# A nanobody on the loops and strand of a C-C chemokine

The surface this nanobody covers on its target, a C-C motif chemokine from Polypteridae, is mostly loop. One long stretch runs through the two adjacent cysteines, and a shorter loop and a strand complete the site. All structures and binding effects here are inferred by computation, not observed in experiments.

Target sequence: MNENDANIGFLDTYKLLLSVLSQIYLTLALSYTLSLSRWHRSFEECCISYSSKPLPCKLIKTYAIQRSIDACHIDAIIFHTVRGRKICANLNELWVKERMLCVE

Starting nanobody: QVQLVESGGGSVQAGGSLRLSCAASGSTSSFKLMAWFRQAPGKGREGVAVINDYAYYADAVKGRFTISQDNAKNTLYLQMNSLKPEDTAMYYCAALRDDGIIVYSSLESDMDYWGQGTQVTVSS

Predicted starting complex, target first:
């Protein structure tokens, strides 16, 4: 246990500060590269069409919204199923509006 | 029954170009979308490009490959420019009927029709 004097406490504080600044820099660099990746979305990350068959309420865990103003070309509702599938749907269809209410 | 037949594969030096064709025995206007997939030896099959009202590309080929469709000839095309050795694979044409379920992350498993493939080999 290093309880000798104030110089040891100062050095530990300085090392902690350097560690925190290093982690902040790495986090900012990672966030920047992740942001660039999201701007160049592949077609594997976007709905490009819609399912024509309704999804039962009991299979729906939650949903996400895809907007055409992002990297994806069309608007879509993406239903996340309890089994981990992502189902593309068109908000203009009545069943889609009804199934969005199943969440909660 | 719909048949898809690929052609235009072959060997080319890196930096070269090839144009693949996929002839459909039925009307291509009846498909919800058409796509090109590829499979390198010892690897899984992956999506390359998809076309419906828009054209979509995998990141690895974006800017180098162009997918297009001629419904008058019921033919799908893939123009491949600036080819790299990493593009070496068997290339498959695929199509999805209008009544399918769309899960973008599982597009391969959603496809109803597949061609037998055409080999593309890119030497360094």
């Amino acid at each position: 246990m290093n309880e000798n004097d104030a110089n040891i406490g100062f050095l530990d504080t300085y090392k902690l500060l350097l560690s925190v600044l290093s982690q902040i820099y790495l986090t900012l660099a990672l966030s920047y590269t992740l942001s660039l990746s999201r701007w160049h979305r592949s077609f594997e990350e976007c709905c490009i069409s819609y399912s024509s068959k309704p999804l039962p309420c009991k299979l729906i865990k939650t949903y996400a919204i895809q907007r055409s103003i992002d990297a994806c070309h069309i608007d879509a509702i993406i239903f996340h199923t309890v089994r981990g599938r992502k189902i593309c749907a068109n908000l203009n269809e009545l069943w889609v509006k009804e199934r969005m209410l199943c969440v909660e | 029954q719909v048949q898809l037949v690929e052609s235009g594969g072959g060997s080319v030096q890196a930096g070269g170009s090839l144009r693949l064709s996929c002839a459909a025995s039925g009307s291509t206007s009846s498909f919800k979308l058409m796509a090109w997939f590829r499979q390198a030896p010892g690897k899984g099959r992956e999506g390359v490009a998809v076309i419906n009202d828009y054209a979509y590309y995998a990141d690895a080929v974006k800017g180098r490959f162009t997918i297009s469709q001629d419904n008058a000839k019921n033919t799908l095309y893939l123009q491949m420019n600036s080819l790299k050795p990493e593009d070496t694979a068997m290339y498959y044409c695929a199509a999805l009927r209008d009544d399918g379920i769309i899960v973008y992350s599982s597009l391969e498993s959603d496809m109803d029709y597949w061609g037998q493939g055409t080999q593309v080999t890119v030497s360094s």

Numbering is sequential along each chain and follows no antibody scheme. Each round alters the working design, the best so far, and all substitutions lie in the binder's recognition loops, CDR1 to CDR3.

## CDR3 beside the target strand

Problem 1. Binder Ile102 rests against target Ser49 and Tyr50 and shares a backbone hydrogen bond with Cys88. What does Ile102Val do?

Solution. Predicted binding is about unchanged, and the starting design stays. The variant cannot be placed reliably, so its contacts offer no explanation.

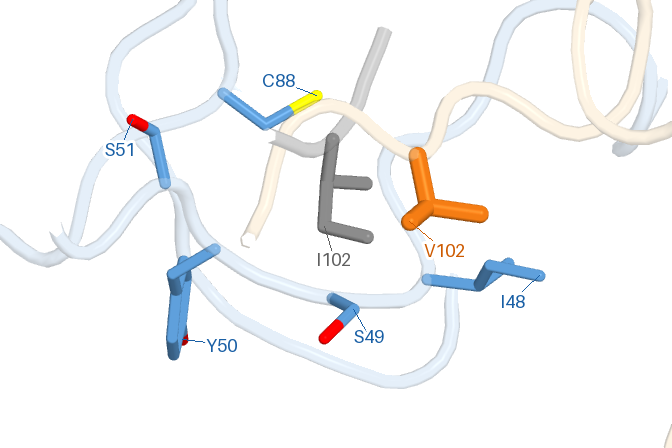
Ile102Val, with the old side chain gray, the new one orange, and target residues including Ser49, Tyr50 and Cys88 blue. Only one of the repeated predictions is pictured each time, with dashes for its possible hydrogen bonds; some don't hold up in repeat predictions, and the text doesn't count them.

Problem 2. Binder Val103 touches target Lys86. How does Val103Ile fare?

Solution. The predicted effect is neutral, and valine remains. Isoleucine additionally reaches target Glu45, Cys46, Cys47 and Cys88, but binder Ile102 loses its backbone bond to Cys88. Gain and loss may cancel.

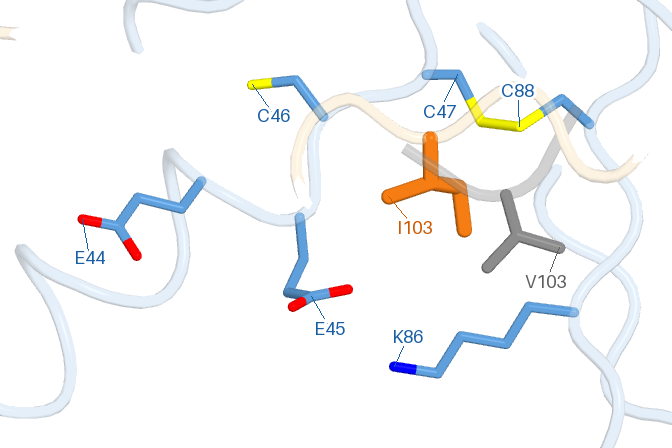
Val103Ile among target Glu45, Cys46, Cys47, Lys86 and Cys88, with the old binder laid onto the new pose.

Problem 3. Ile102Ser puts a small polar group where isoleucine meets target Ser49 and Tyr50. What follows?

Solution. Predicted affinity holds level, so the working design stands. Serine keeps those contacts and the Cys88 bond, adding hydrogen bonds to target Ser49 and, through its backbone, Ser51. Binder Ser105 also bonds to the target's Glu44 backbone. Polar contacts may compensate for the smaller hydrophobic surface.

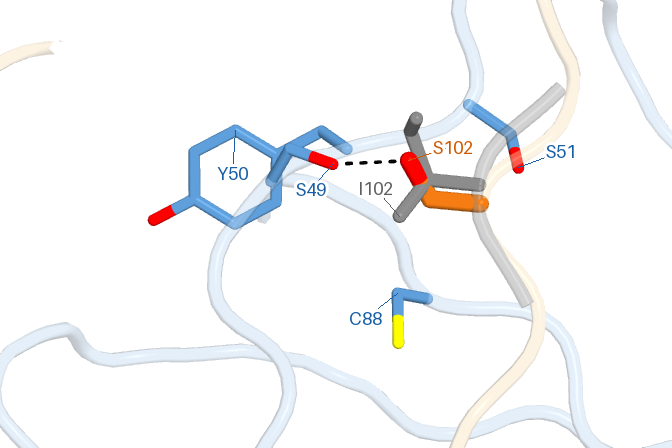
Ile102Ser beside target Ser49, Tyr50, Ser51 and Cys88.

## CDR2 and CDR3 across the site

Problem 4. The ring of binder Tyr56 lies against target Phe43, Ile48 and His73. What is expected of Tyr56Val?

Solution. The variant is predicted to bind more weakly and is dropped. No dependable pose emerges, but valine is plausibly too short to span these three side chains.

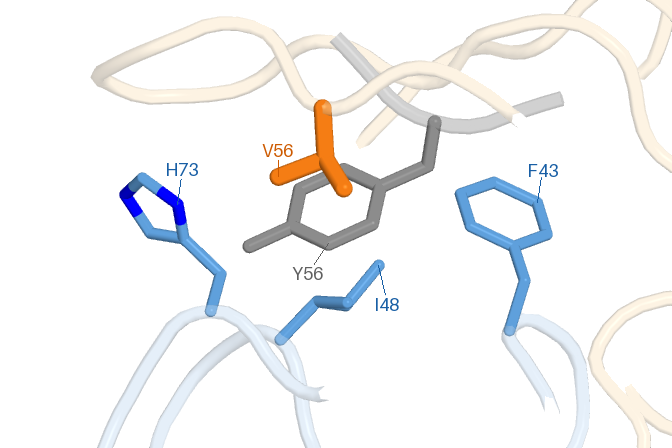
Tyr56Val with target Phe43, Ile48 and His73.

Problem 5. Binder Ile101 contacts target Ile87. Does Ile101Leu, which moves the side chain's branch point, matter?

Solution. Predicted binding stays much the same, and leucine is not adopted. It keeps target Ile87 and reaches Ser51 and Lys53, polar neighbours that probably offer a hydrocarbon little.

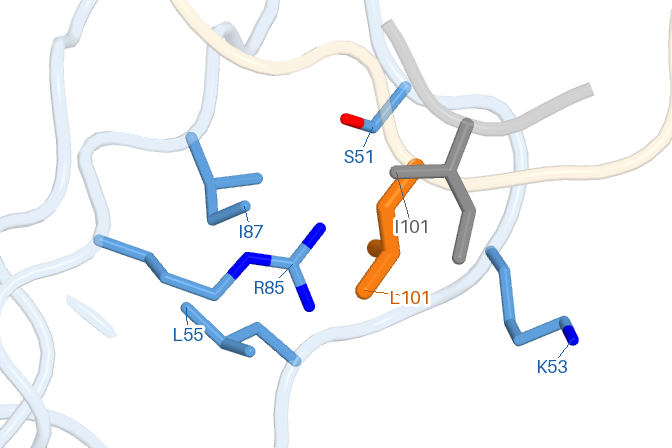
Ile101Leu near target Ser51, Lys53 and Ile87.

Problem 6. Binder Tyr104 leans on target Glu45 and Cys46. What happens with Tyr104Asp?

Solution. Predicted affinity is essentially unchanged, and tyrosine stays. Aspartate touches only Glu45, and the pose shifts. Binder Asn52, Ala58 and Asp99 gain packing against target Ile48, Phe43 and Tyr50, respectively, while binder Lys32 and Ile102 lose hydrogen bonds. The rearrangement appears to be an even trade.

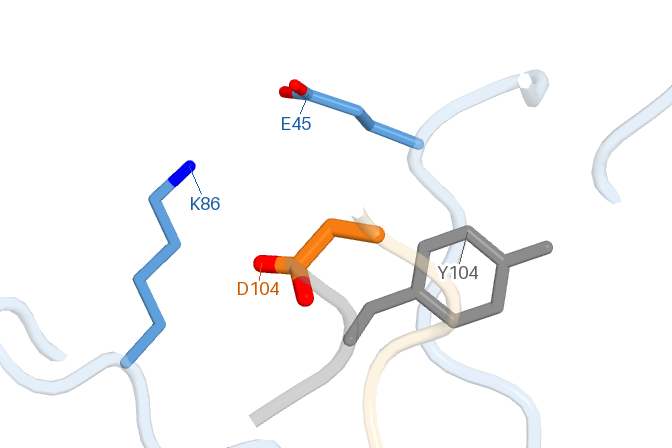
Tyr104Asp near target Glu45 and Lys86, with the old binder laid onto the new pose.

Problem 7. Binder Asp59 only grazes target His40, Arg41 and Ser42. What does the longer acid in Asp59Glu change?

Solution. The predicted effect is negligible, so aspartate is retained. Glutamate finds no lasting partner, which suggests that extra reach offers little in this pose.

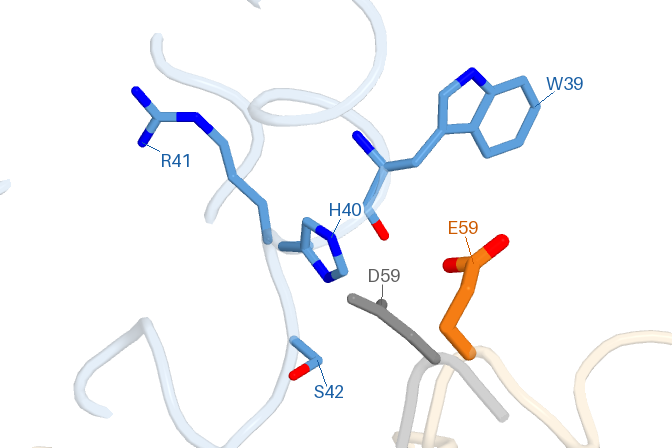
Asp59Glu near target His40, Arg41 and Ser42.

Problem 8. Binder Gly100 skims target Ser51 and Ser52, Ile101 meets target Ile87, Tyr104 meets target Glu45 and Cys46, and Ser106 has no regular partner. How does Gly100Val/Ile101Ser/Tyr104Phe/Ser106Asp fare?

Solution. It is predicted to bind more tightly and becomes the working design. The Val100 backbone bonds to target Ser49. Ser101 fits against target Ser51, Ile87 and Cys88, hydrogen bonding to the Cys88 backbone. Phe104 lies on target Phe43 and Glu44 and pairs backbones with Cys46, while Asp106 makes no steady contact.

In the shifted pose, binder Tyr57 reaches target Phe43, and binder Asp59 bonds to target Ser42 and Glu44. The binder gives up the bonds from Lys32 to Tyr50 and Ile102 to Cys88, along with Leu33's packing on Ile48. The new seating of CDR3 may explain the gain, but no single substitution can be credited.

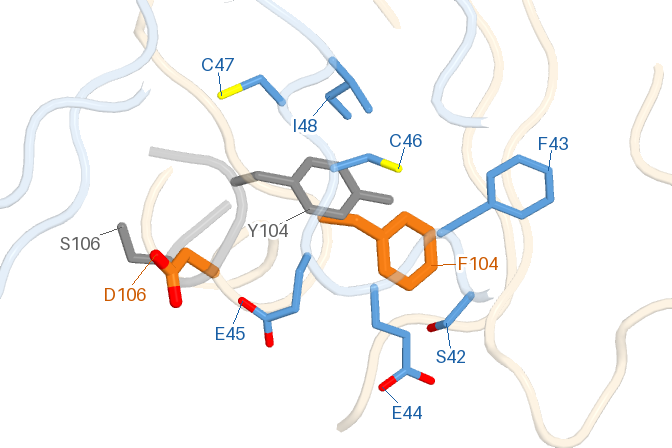
Tyr104Phe/Ser106Asp beside the target stretch from Ser42 to Ile48.

## Around target Ile48

Problem 9. Binder Leu33 now only brushes target Ile48. What is the effect of Leu33Ile?

Solution. Predicted affinity falls, and leucine stays. Isoleucine does pack against Ile48, but binder Tyr57 leaves target Phe43, and binder Asp59 loses its backbone bond to target Glu44, although those two like charges also separate. The distant losses may outweigh the local gain.

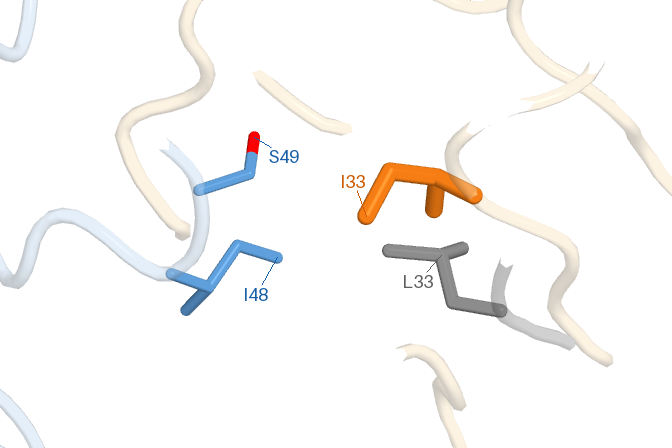
Leu33Ile beside target Ile48 and Ser49.

Problem 10. Binder Leu107 also makes marginal contact with target Ile48. What does Leu107Arg do?

Solution. Predicted binding is greatly reduced, and the variant is discarded. Its placement is uncertain. A long, charged side chain may be hard to accommodate near hydrophobic Ile48, or may disturb CDR3 itself.

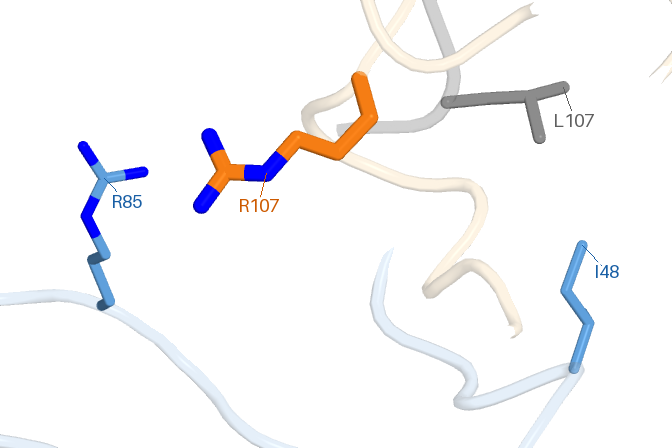
Leu107Arg near target Ile48 and Arg85, with the variant laid onto the earlier design's pose.

Problem 11. Binder Val50 sits against target Ile48. What comes of shortening it with Val50Ala?

Solution. The variant is expected to be a much stronger binder and is carried forward. Alanine scarcely reaches Ile48, while binder Leu33 regains its packing there. Removing bulk may let Ile48 settle among its neighbours, though so small a change in contacts hardly explains the size of the effect.

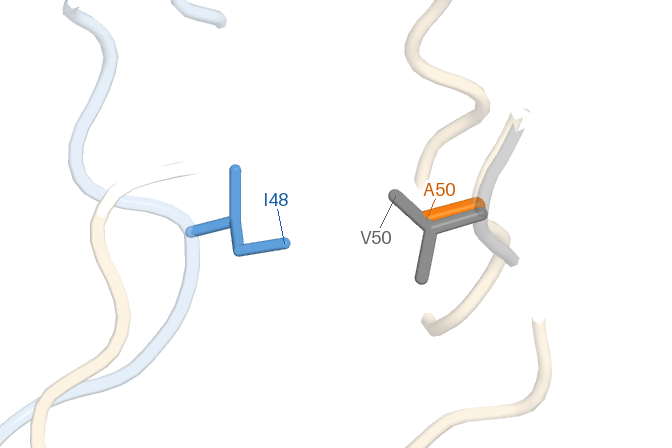
Val50Ala beside target Ile48.

## CDR3 along the cysteine loop, and its neighbours

Problem 12. Binder Ile102 now lies along target Ile48 and Ser49, pairing backbones with both. How does Ile102Glu fare?

Solution. Predicted affinity falls sharply, so isoleucine remains. There is no trustworthy pose to inspect. Since serine is tolerated in the earlier arrangement, the trouble may be a charge beside Ile48 in this one, more than polarity as such.

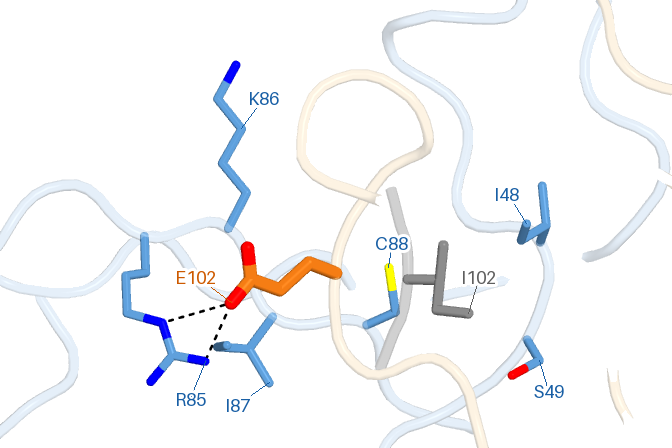
Ile102Glu with target Ile48, Ser49 and Arg85 through Cys88.

Problem 13. Binder Leu33 touches target Ile48, and binder Tyr54 covers target His73 and Ile74. In CDR3, Ser101 bonds to target Cys88 and Ile102 follows target Ile48 and Ser49. What does Leu33Thr/Tyr54Pro/Ser101Asn/Ile102Val do?

Solution. The predicted effect is strongly negative, and none is kept. The complex cannot be modelled with confidence. Proline removes an aromatic ring and constrains the backbone, a plausible cost, but any of the four could contribute.

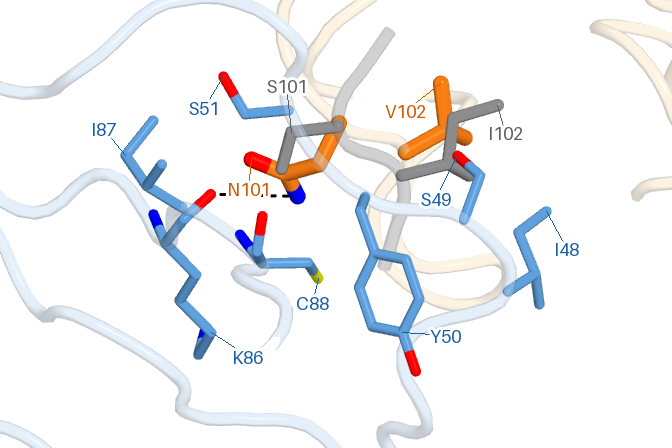
Ser101Asn/Ile102Val near target Ile48, Ser49, Ser51, Ile87 and Cys88.

Problem 14. Binder Phe104 contacts target Phe43, Glu44 and Ile48 and pairs backbones with Cys46. What follows from Phe104Trp?

Solution. A weaker binder is expected, and phenylalanine stays. Tryptophan keeps these contacts except Ile48. Binder Tyr57 loses target Phe43, and binder Asp59 loses its bond to target Ser42 while moving away from Glu44. The larger ring may nudge CDR2 off the target.

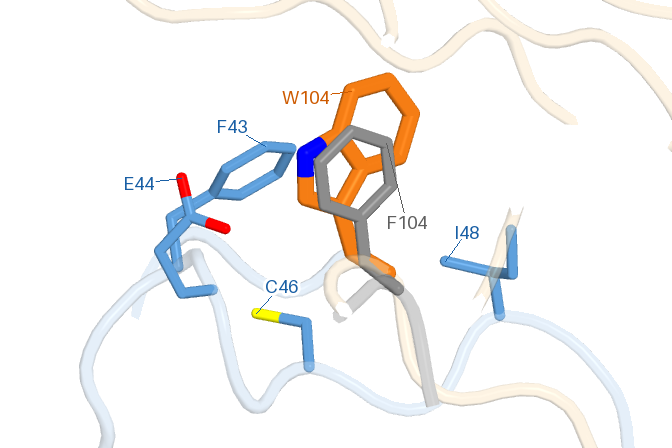
Phe104Trp among target Phe43, Glu44, Cys46 and Ile48.

Problem 15. Binder Leu33 and Tyr57 rest on target Ile48 and Phe43, respectively, while binder Ser101 and Ser105 bond to the backbones of target Cys88 and Glu44. How does Leu33Gly/Tyr57Phe/Ser101Ala/Ser105Arg compare?

Solution. It is predicted to bind far more weakly and is set aside. Arg105 forms salt bridges with target Glu44 and Glu45, and binder Asp59 and Val103 gain packing. However, Gly33 loses the target, Phe57 hardly reaches it, Ala101 lacks the hydroxyl that bonds to Cys88, and binder Ile102 releases target Ser49. These losses probably outweigh the charge pairing, though their shares cannot be separated.

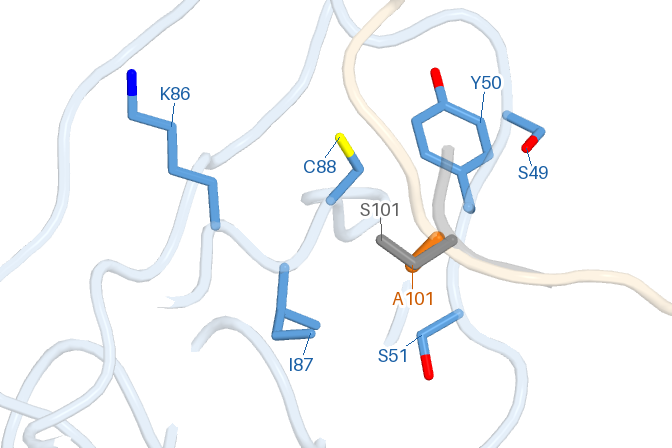
Ser101Ala near target Ser51, Ile87 and Cys88.

Problem 16. Binder Val103 now touches target Glu45 and Lys86. What does Val103Ile do in this setting?

Solution. Predicted affinity rises, and the substitution joins the working design. Isoleucine adds target Cys46, Cys47 and Cys88, ending with the same partners as in round 2. This time no backbone bond is lost, which may be why the added packing pays.

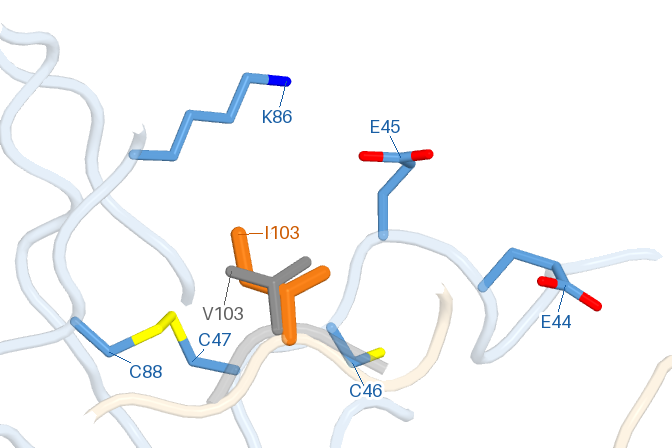
Val103Ile among target Glu45, Cys46, Cys47, Lys86 and Cys88.

Problem 17. Binder Tyr56 spans target Phe43, Ile48 and His73, and the binder's Asp99 backbone bonds to target Ser52. Binder Ile102 pairs with target Ile48 and Ser49, while binder Leu107 grazes Ile48. What is the result of Tyr56Phe/Asp99Gln/Ile102Trp/Leu107Ile?

Solution. Predicted binding is much reduced, and the working design stands. No reliable structure shows why. Tryptophan might crowd the backbone pairing at position 102, but this round does not isolate it.

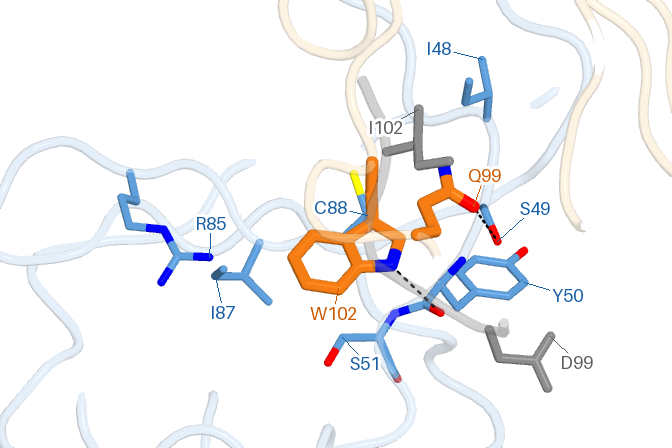
Ile102Trp/Asp99Gln near target Ile48, Ser49, Tyr50 and Ser51.

## The whole interface

The best design comes from round 16 and carries Val50Ala/Gly100Val/Ile101Ser/Val103Ile/Tyr104Phe/Ser106Asp. It is predicted to bind far more tightly than the starting nanobody, and its interface is modelled with confidence.

Final nanobody: QVQLVESGGGSVQAGGSLRLSCAASGSTSSFKLMAWFRQAPGKGREGVAAINDYAYYADAVKGRFTISQDNAKNTLYLQMNSLKPEDTAMYYCAALRDDVSIIFSDLESDMDYWGQGTQVTVSS

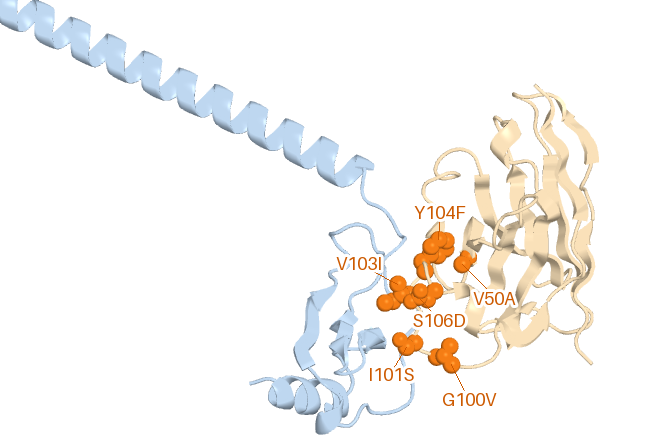
The final complex, with the target pale blue, the binder pale orange, and side chains that differ from the start as orange spheres.

The predictions favor a CDR3 whose backbone hydrogen bonds along the target loop from Glu44 to Ser52. In that arrangement, the binder is well served by a small hydrogen-bonding side chain at 101 facing target Cys88, isoleucine at 102 against target Ile48 and Ser49, isoleucine at 103 against the cysteines, and phenylalanine in preference to tryptophan at 104. The evidence for serine at 101 comes only from combined substitutions.

They also favor CDR2 rings over target Phe43, Ile48, His73 and Ile74, supplied by binder Tyr54, Tyr56 and Tyr57, with the most direct support for Tyr56. Around target Ile48, fit appears to matter more than bulk, with alanine preferred at binder position 50 and leucine at 33. The changes to avoid, on these predictions, are glutamate at 102, arginine at 107, loss of the ring at 56, and local contacts gained at the expense of backbone hydrogen bonds or CDR2's hold on target Phe43.